Shaping a minibinder to a helical face of an ancestral proteasome subunit

The site posed a problem of mixed chemistry: aromatic and aliphatic side chains lay along neighboring helices, close to acidic, basic and amide groups. A binder had to cover the nonpolar surface while accommodating polar groups that would otherwise be solvated by water. The target was an ancestral beta subunit of the 20S proteasome, and the binder was a 69-residue miniprotein. All structures and effects on binding described here were computed, and none was tested by experiment.

Target sequence: MTQIVYNGRYLLADRRCTYGYYTPIEAPKVFKIQVGDITRYFAFSGSFKECALGEEVVRSIFDPEVQAKVRSILGEDALDRFLGIVIDVTPEGKQVSLINYAGDMCEIDRNQFIAIGAMHSEISAAWRVWELMCENQDPGSSGSLNSLKDFVRFVTKGTEFDQTDRKLDVYDLATGELLCV

Starting binder sequence: KFSLKQKFLFLKIFLEAYFAMRKIRKQAEELIEDSGEDPEDYKEELSDIFDEFIKDTIEVLKEYKKENQ

Co-folded model of the target and the binder:
């Protein structure tokens, strides 16, 4: 299963991919593409097939052939399904959206904390506590990369989604750099 | 100001309480089913109780933070 976290600066995901009944593999789940003048970052929850379709959606928003393919492979009602998070960066700024398989983007506050995946409820609730405990401390302490990765590992510790000893991929949206931690 | 160790201690306590509350909610849903009723008819009430727990926990942490700064 997938763990995706966004805190306003960092887009973080785990690397664990389930492949049928075989040994899980490690592969990227956060991506960066160029669409004209837009640098588009994205991360999706789902199977390999679902994520591959999602990539087609974000490369060609509202393409009727892509939408027909989605319906054919995932079902007639699949276009309304939640796909994941998309972050578009231009010289004018950053737009953060939740996206469905139709390509509909619901814009959210660019500094809003978002968790996607199997533990999204736990991570979201725990983040409220974590942010409070970091408030009025060092500026940006709850938003630092070290804070974010330690938080995700701690919340998942001891569960079937434990990230304590696993690498995490992170895009730093301020620099465009991919960090593997 | 809290040390990193203290921050993780509070997070641990919160998570343990969070999972305990989820277990209690599941047990309440089972009792509703055992009584012959539909847990969906109580969905908002159960969610309100859970949200109140989260809110109350946050308020306790805020008060503790004030007293120890």
């Amino acid at each position: 299963m997938t763990q995706i976290v966004y805190n306003g600066r960092y887009l973080l995901a785990d690397r664990r991919c389930t492949y049928g009944y075989y040994t899980p593999i490690e592969a990227p789940k956060v991506f960066k593409i160029q669409v004209g003048d837009i640098t588009r970052y994205f991360a999706f929850s789902g199977s390999f097939k679902e994520c591959a379709l999602g990539e087609e959606v974000v490369r060609s928003i509202f393409d009727p052939e892509v939408q027909a393919k989605v319906r054919s492979i995932l079902g007639e009602d699949a276009l309304d399904r939640f796909l994941g998070i998309v972050i578009d960066v231009t010289p004018e700024g950053k737009q953060v959206s939740l996206i469905n398989y139709a390509g509909d983007m619901c814009e959210i506050d660019r500094n809003q904390f978002i968790a996607i995946g199997a533990m999204h409820s736990e991570i979201s609730a725990a983040w409220r506590v974590w942010e409070l405990m970091c408030e009025n401390q060092d500026p940006g302490s709850s938003g630092s990369l070290n804070s974010l990765k330690d938080f995700v590992r701690f919340v998942t510790k001891g569960t079937e989604f434990d990230q304590t000893d696993r690498k995490l991929d992170v895009y730093d949206l301020a620099t465009g750099e991919l960090l593997c931690v | 100001k809290f040390s990193l160790k203290q921050k993780f201690l509070f997070l641990k306590i919160f998570l343990e309480a969070y999972f305990a509350m989820r277990k209690i909610r599941k047990q309440a849903e089972e009792l509703i089913e055992d009584s012959g009723e539909d847990p969906e008819d109580y969905k908002e009430e159960l969610s309100d109780i859970f949200d109140e727990f989260i809110k109350d926990t946050i308020e306790v942490l805020k008060e503790y933070k004030k007293e120890n700064q």

In the starting model, the binder's first helix laid Phe8, Leu11, Phe14 and Leu15 across a target surface that included Ala126, Val129, Trp130 and Phe154. Its second helix ran past target Arg128 and Leu132, and its N-terminal loop reached target Met133 and Gln137. This design served as the initial lead, and each variant was made from, and compared with, the current lead.

The binder was first modified with arginine in place of Phe19, and its predicted affinity for the target rose. The phenylalanine had rested against target Glu122. Arginine kept that contact, formed a salt bridge with the carboxylate and donated a hydrogen bond to the backbone of target Val155, although binder Phe2 lost its backbone hydrogen bond to target Gln137. A polar side chain probably suited this acidic edge better than a phenyl ring. The variant became the current lead.

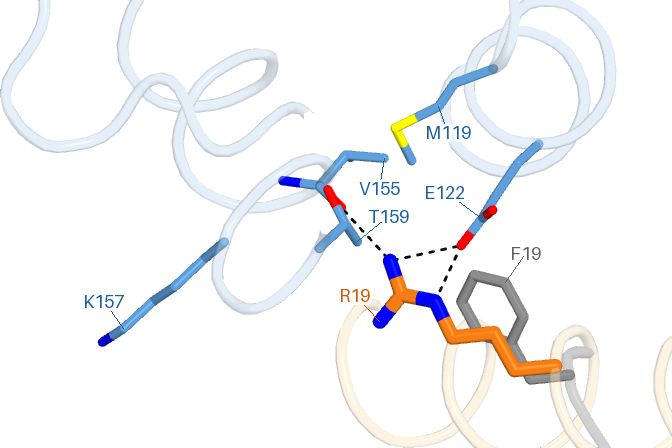
Arginine in place of binder Phe19, near target Glu122 and Val155, with the old side chain in gray, the new one in orange and target residues in blue. These views use one predicted model apiece and draw its polar contacts as dashes; a bond that most other predictions lack is treated as absent in the text.

Once tyrosine was introduced in place of Phe14, the predicted interaction weakened sharply. Phe14 had covered target Ala125, Ala126 and Val129, whereas the variant could not be placed on the target with any confidence. Those side chains offer a hydroxyl no hydrogen-bonding partner, so the added group may have been costly to bury or simply too large. Phe14 was retained.

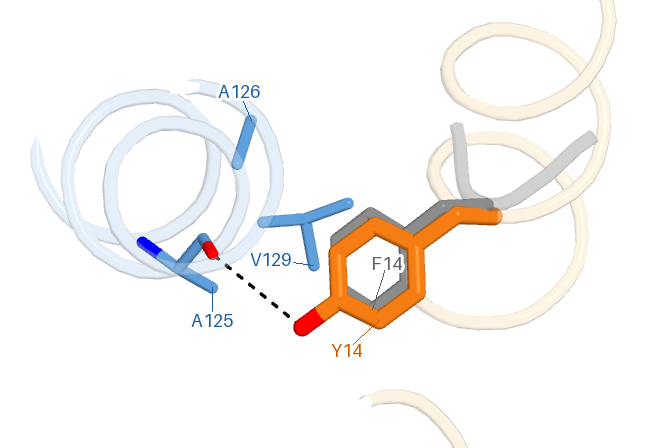
Tyrosine in place of binder Phe14, with target Ala125, Ala126 and Val129.

Predicted binding, given methionine in place of Lys65, stayed about level. The lysine had made a hydrogen bond to the backbone of target Leu132 and a salt bridge with target Glu135. Methionine instead lay against Leu132 and Asn136. Elsewhere, binder Phe2 reached target Asn136 and binder Ile54 reached Ala125, while binder Leu11 lost touch with Val129. The gains and losses seemed to cancel in this background, and the lead was unchanged.

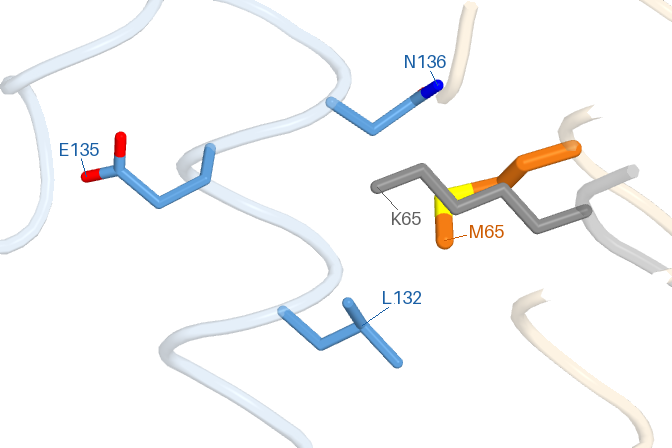
Methionine in place of binder Lys65, with target Leu132, Glu135 and Asn136.

Isoleucine in place of Lys7, tyrosine in place of Phe8 and leucine in place of Arg22 together improved the computed affinity. Ile7 stayed on target Trp130 and Met133 but no longer reached Cys134. Tyr8 stayed on target Trp130 and Phe154 but left Asp150, and Leu22 merely touched target Glu122, with which the arginine had formed a salt bridge. Binder Tyr18 also gained a hydrogen bond to target Ser121, and binder Phe10 met Val129. A nonpolar residue beside tryptophan and methionine made chemical sense, but no single substitution could be credited. All three were carried forward.

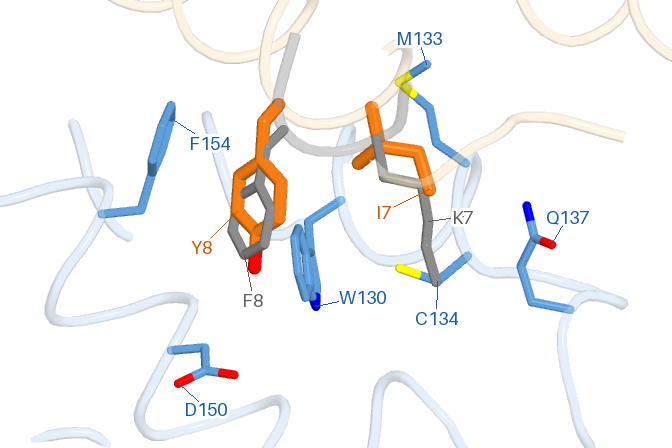
Isoleucine in place of binder Lys7 and tyrosine in place of Phe8, with target Trp130, Met133, Cys134, Asp150 and Phe154.

Under phenylalanine in place of Leu11, the interface was expected to become far weaker. Leucine had sat at the center of the site, among target Ala126, Val129, Phe151 and Phe154, and with phenylalanine no reliable model of the complex emerged. Both residues are hydrophobic, so shape was the likelier cause: a space that accepted a branched aliphatic group may have had no room for a rigid ring. Leu11 stayed.

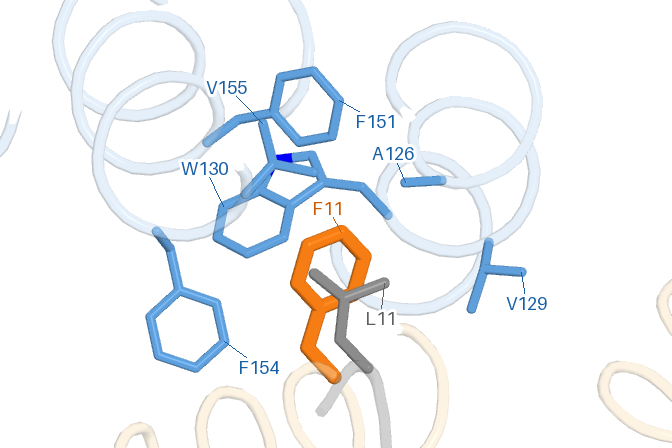
Phenylalanine in place of binder Leu11, with target Ala126, Val129, Trp130, Phe151 and Phe154.

The binder was then modified with arginine in place of Lys62, and its predicted affinity held roughly steady. Either side chain leaned on target Leu132, presumably through its methylene groups, and the guanidinium found no new partner. Binder Lys12 lost contact with target Phe154 without evident cost. The lead kept Lys62.

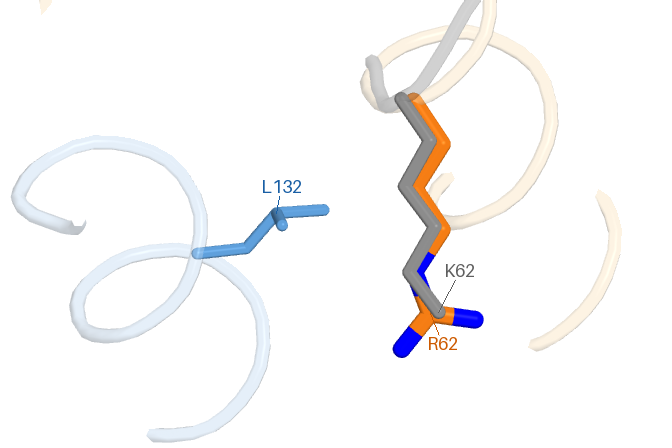
Arginine in place of binder Lys62, beside target Leu132.

Once threonine was introduced in place of Arg19, the modeled interaction persisted essentially unaltered. The short side chain only grazed target Glu122, giving up both the salt bridge and the hydrogen bond to Val155. Meanwhile, binder Phe2 made a backbone hydrogen bond to target Asn136, binder Ile7 reached Gln137, and binder Lys65 lost its polar contacts. The salt bridge was therefore dispensable here. Arginine's earlier advantage may have come partly from removing the phenyl ring, or the shifts elsewhere may have compensated. Arg19 remained in the lead.

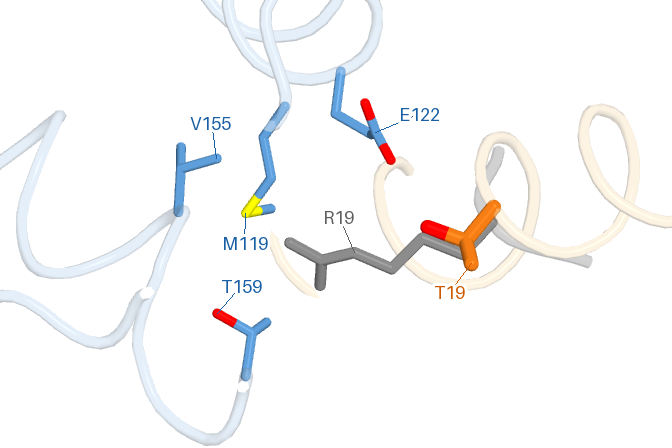
Threonine in place of binder Arg19, with target Met119, Glu122, Val155 and Thr159.

Predicted binding, given isoleucine in place of Tyr8, dropped. Tyrosine had spanned target Trp130 and Phe154, while isoleucine touched only Phe154. Since the original phenylalanine had also reached both residues, the useful feature was probably a broad aromatic ring able to bridge them. Tyr8 was kept.

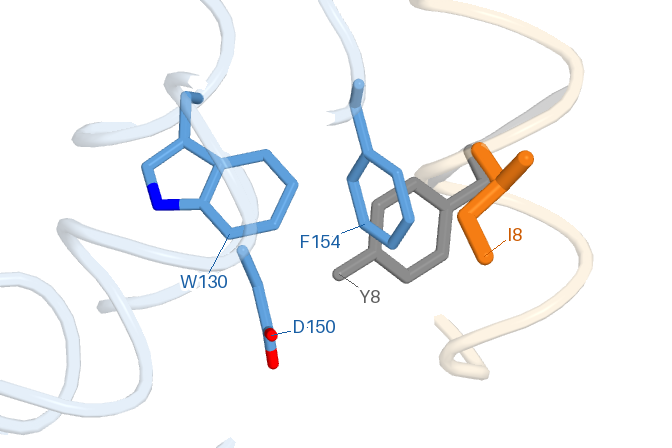
Isoleucine in place of binder Tyr8, with target Trp130, Asp150 and Phe154.

Phenylalanine in place of Ile54 greatly weakened the computed affinity. Isoleucine, on the second helix, had touched target Ala125 and Arg128, and the ring kept only Arg128. The contacts of binder Phe2, Ile7 and Lys65 shifted as they had in the Thr19 variant, so those changes were unlikely to account for the drop. More plausibly, the ring was too bulky for the gap between the helices. The substitution was discarded.

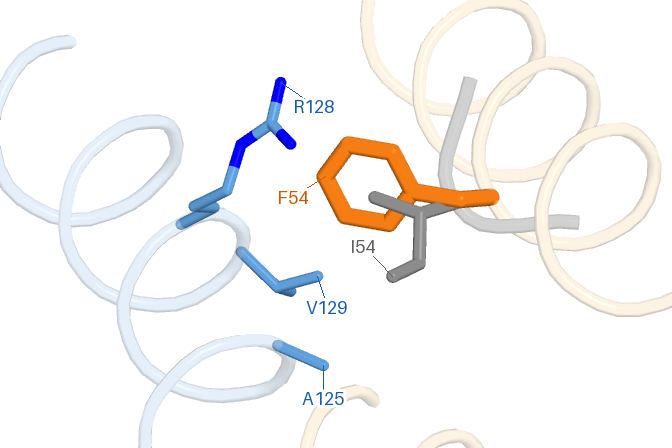
Phenylalanine in place of binder Ile54, with target Ala125, Arg128 and Val129.

Under valine in place of Ile54, the interface was expected to become stronger. Valine also kept target Arg128 and lost Ala125 in this comparison, and binder Arg19 settled more closely against target Glu122. The contacts at position 54 thus did not distinguish valine from phenylalanine. Size offered a reading consistent with both, in which a smaller side chain let the helices seat more comfortably. This variant became the current lead.

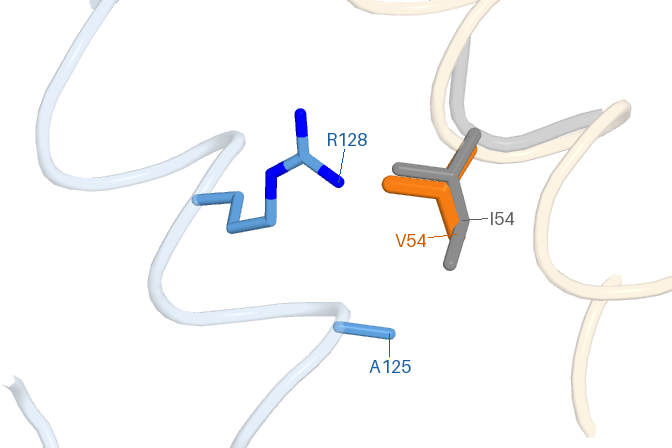
Valine in place of binder Ile54, with target Ala125 and Arg128.

The binder was next modified with glycine in place of Lys1, and its predicted affinity was little changed. Both residues only brushed target Gln137. Removing the entire side chain at no apparent cost suggested that this terminal position contributed little. The lead stood.

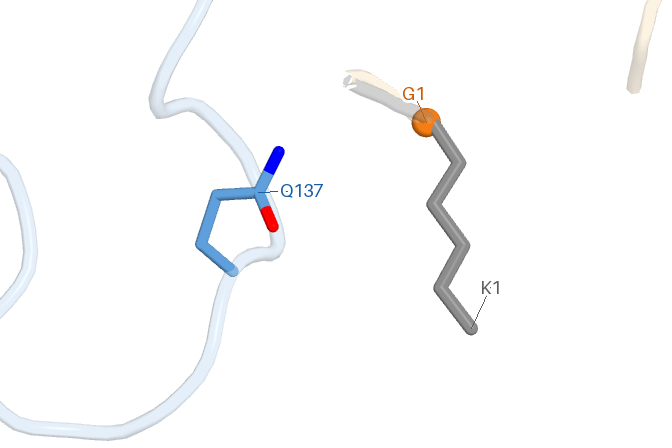
Glycine in place of binder Lys1, near target Gln137.

Once lysine was introduced in place of Leu61, the modeled interaction weakened severely. Lysine still reached target Leu132 and Met133, as leucine had, but it brought a charge onto that nonpolar surface, probably at a considerable cost in desolvation. Binder Lys65 also came away from target Leu132 and binder Leu22 from Glu122, and new contacts from binder Phe2 and Ile7 did not make up the difference. Leu61 was retained.

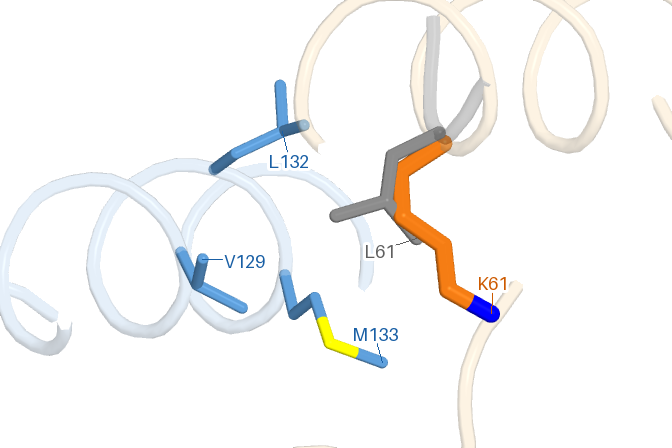
Lysine in place of binder Leu61, with target Val129, Leu132 and Met133.

Predicted binding, given glutamine in place of Lys1, stayed about level. Glutamine made only glancing contact with target Asn136 and Gln137, and binder Lys12 slipped off target Phe154. As with glycine, the charge at this position appeared unimportant, and Lys1 stayed.

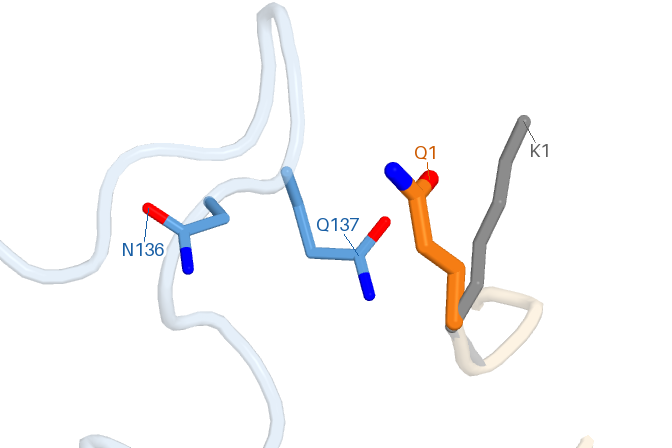
Glutamine in place of binder Lys1, near target Asn136 and Gln137.

Methionine in place of Lys65, tried again on the current lead, improved the computed affinity. It again traded the hydrogen bond to target Leu132 and the salt bridge with Glu135 for close contact with Leu132 and Asn136. Binder Phe2 gained contact and a backbone hydrogen bond with Asn136, and binder Ile7 reached target Gln137, but these had also appeared in variants that brought no gain. The contacts did not explain why the substitution helped only now; its value apparently depended on the changes accumulated since the earlier attempt. Met65 was carried forward.

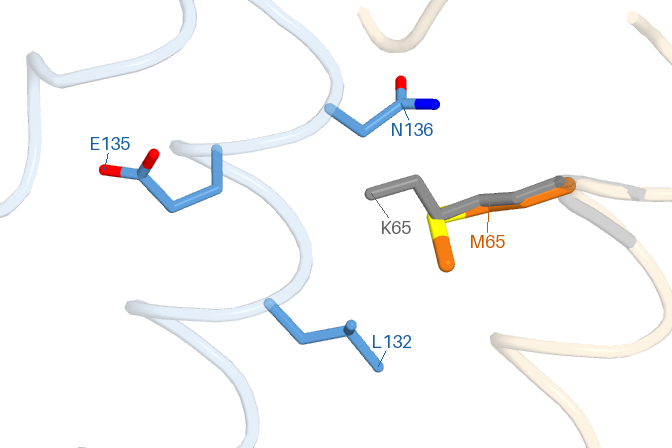
Methionine in place of binder Lys65, with target Leu132, Glu135 and Asn136.

Under leucine in place of Lys1, methionine in place of Lys12 and histidine in place of Tyr18, the interface was expected to become much weaker. Leu1 touched target Asn136 instead of Gln137, and Met12 kept the lysine's contact with target Phe154. His18 still lay against target Ser121, Glu122 and Ala125 but lacked the tyrosine's hydrogen bond to Ser121. That loss was a plausible cause, especially as position 1 had tolerated other residues, but the substitutions were not tested separately. None was kept.

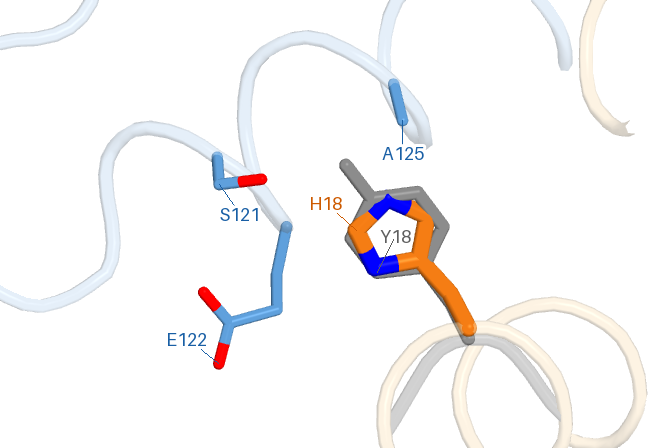
Histidine in place of binder Tyr18, with target Ser121, Glu122 and Ala125.

The binder was modified with asparagine in place of Ser3, and its predicted affinity held about steady. Each of these small polar residues just skimmed target Gln137, so the exchange probably altered little at the interface. The lead kept Ser3.

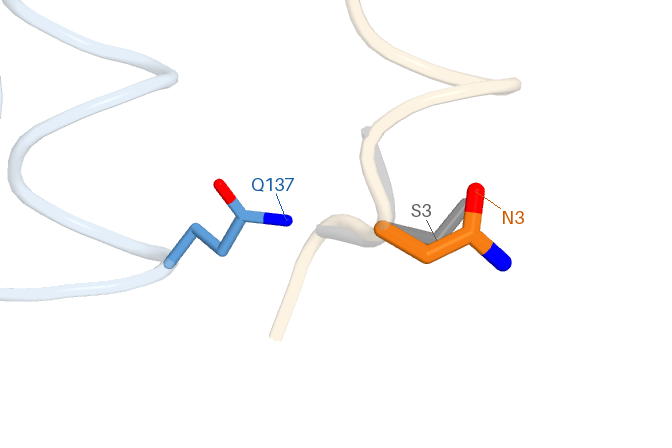
Asparagine in place of binder Ser3, near target Gln137.

The best design overall carried Ile7, Tyr8, Arg19, Leu22, Val54 and Met65. It was predicted to bind far better than the starting design, and its interface was modeled with confidence.

Final binder sequence: KFSLKQIYLFLKIFLEAYRAMLKIRKQAEELIEDSGEDPEDYKEELSDIFDEFVKDTIEVLKEYMKENQ

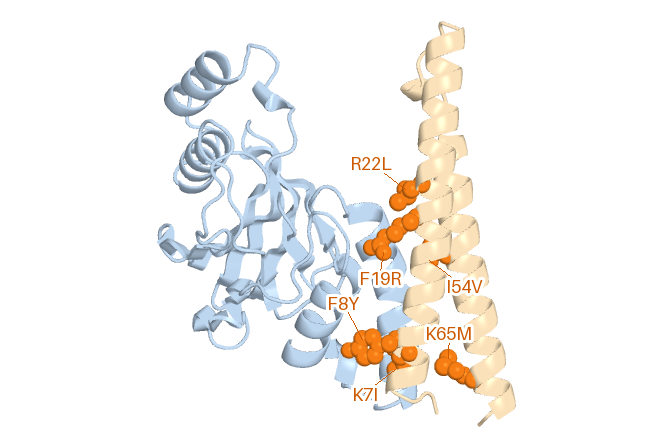
The whole final complex, with the target in pale blue, the binder in pale orange and the side chains that differ from the start as orange spheres.

For this target, the predictions favored a closely fitted nonpolar core. On the binder's first helix, that meant leucine at position 11 among target Ala126, Val129, Phe151 and Phe154, phenylalanine at 14 over Ala125, Ala126 and Val129, and an aromatic ring at 8 spanning Trp130 and Phe154. Binder Phe2, Ile7, Phe10, Leu15 and Ile58 extended this surface, though none was varied alone. On the second helix, the models favored a small aliphatic residue at 54, leucine at 61 against target Leu132 and Met133, and, depending on the background, methionine at 65.

At the edge formed by target Ser121 and Glu122, they favored a polar residue at binder position 19, where arginine and threonine performed similarly, and, more tentatively, tyrosine at 18. Positions 1, 3 and 62 tolerated the single substitutions tried. The changes the predictions argued against were a bulky ring at 11 or 54, an added hydroxyl at 14, a positive charge at 61 and loss of the ring at 8.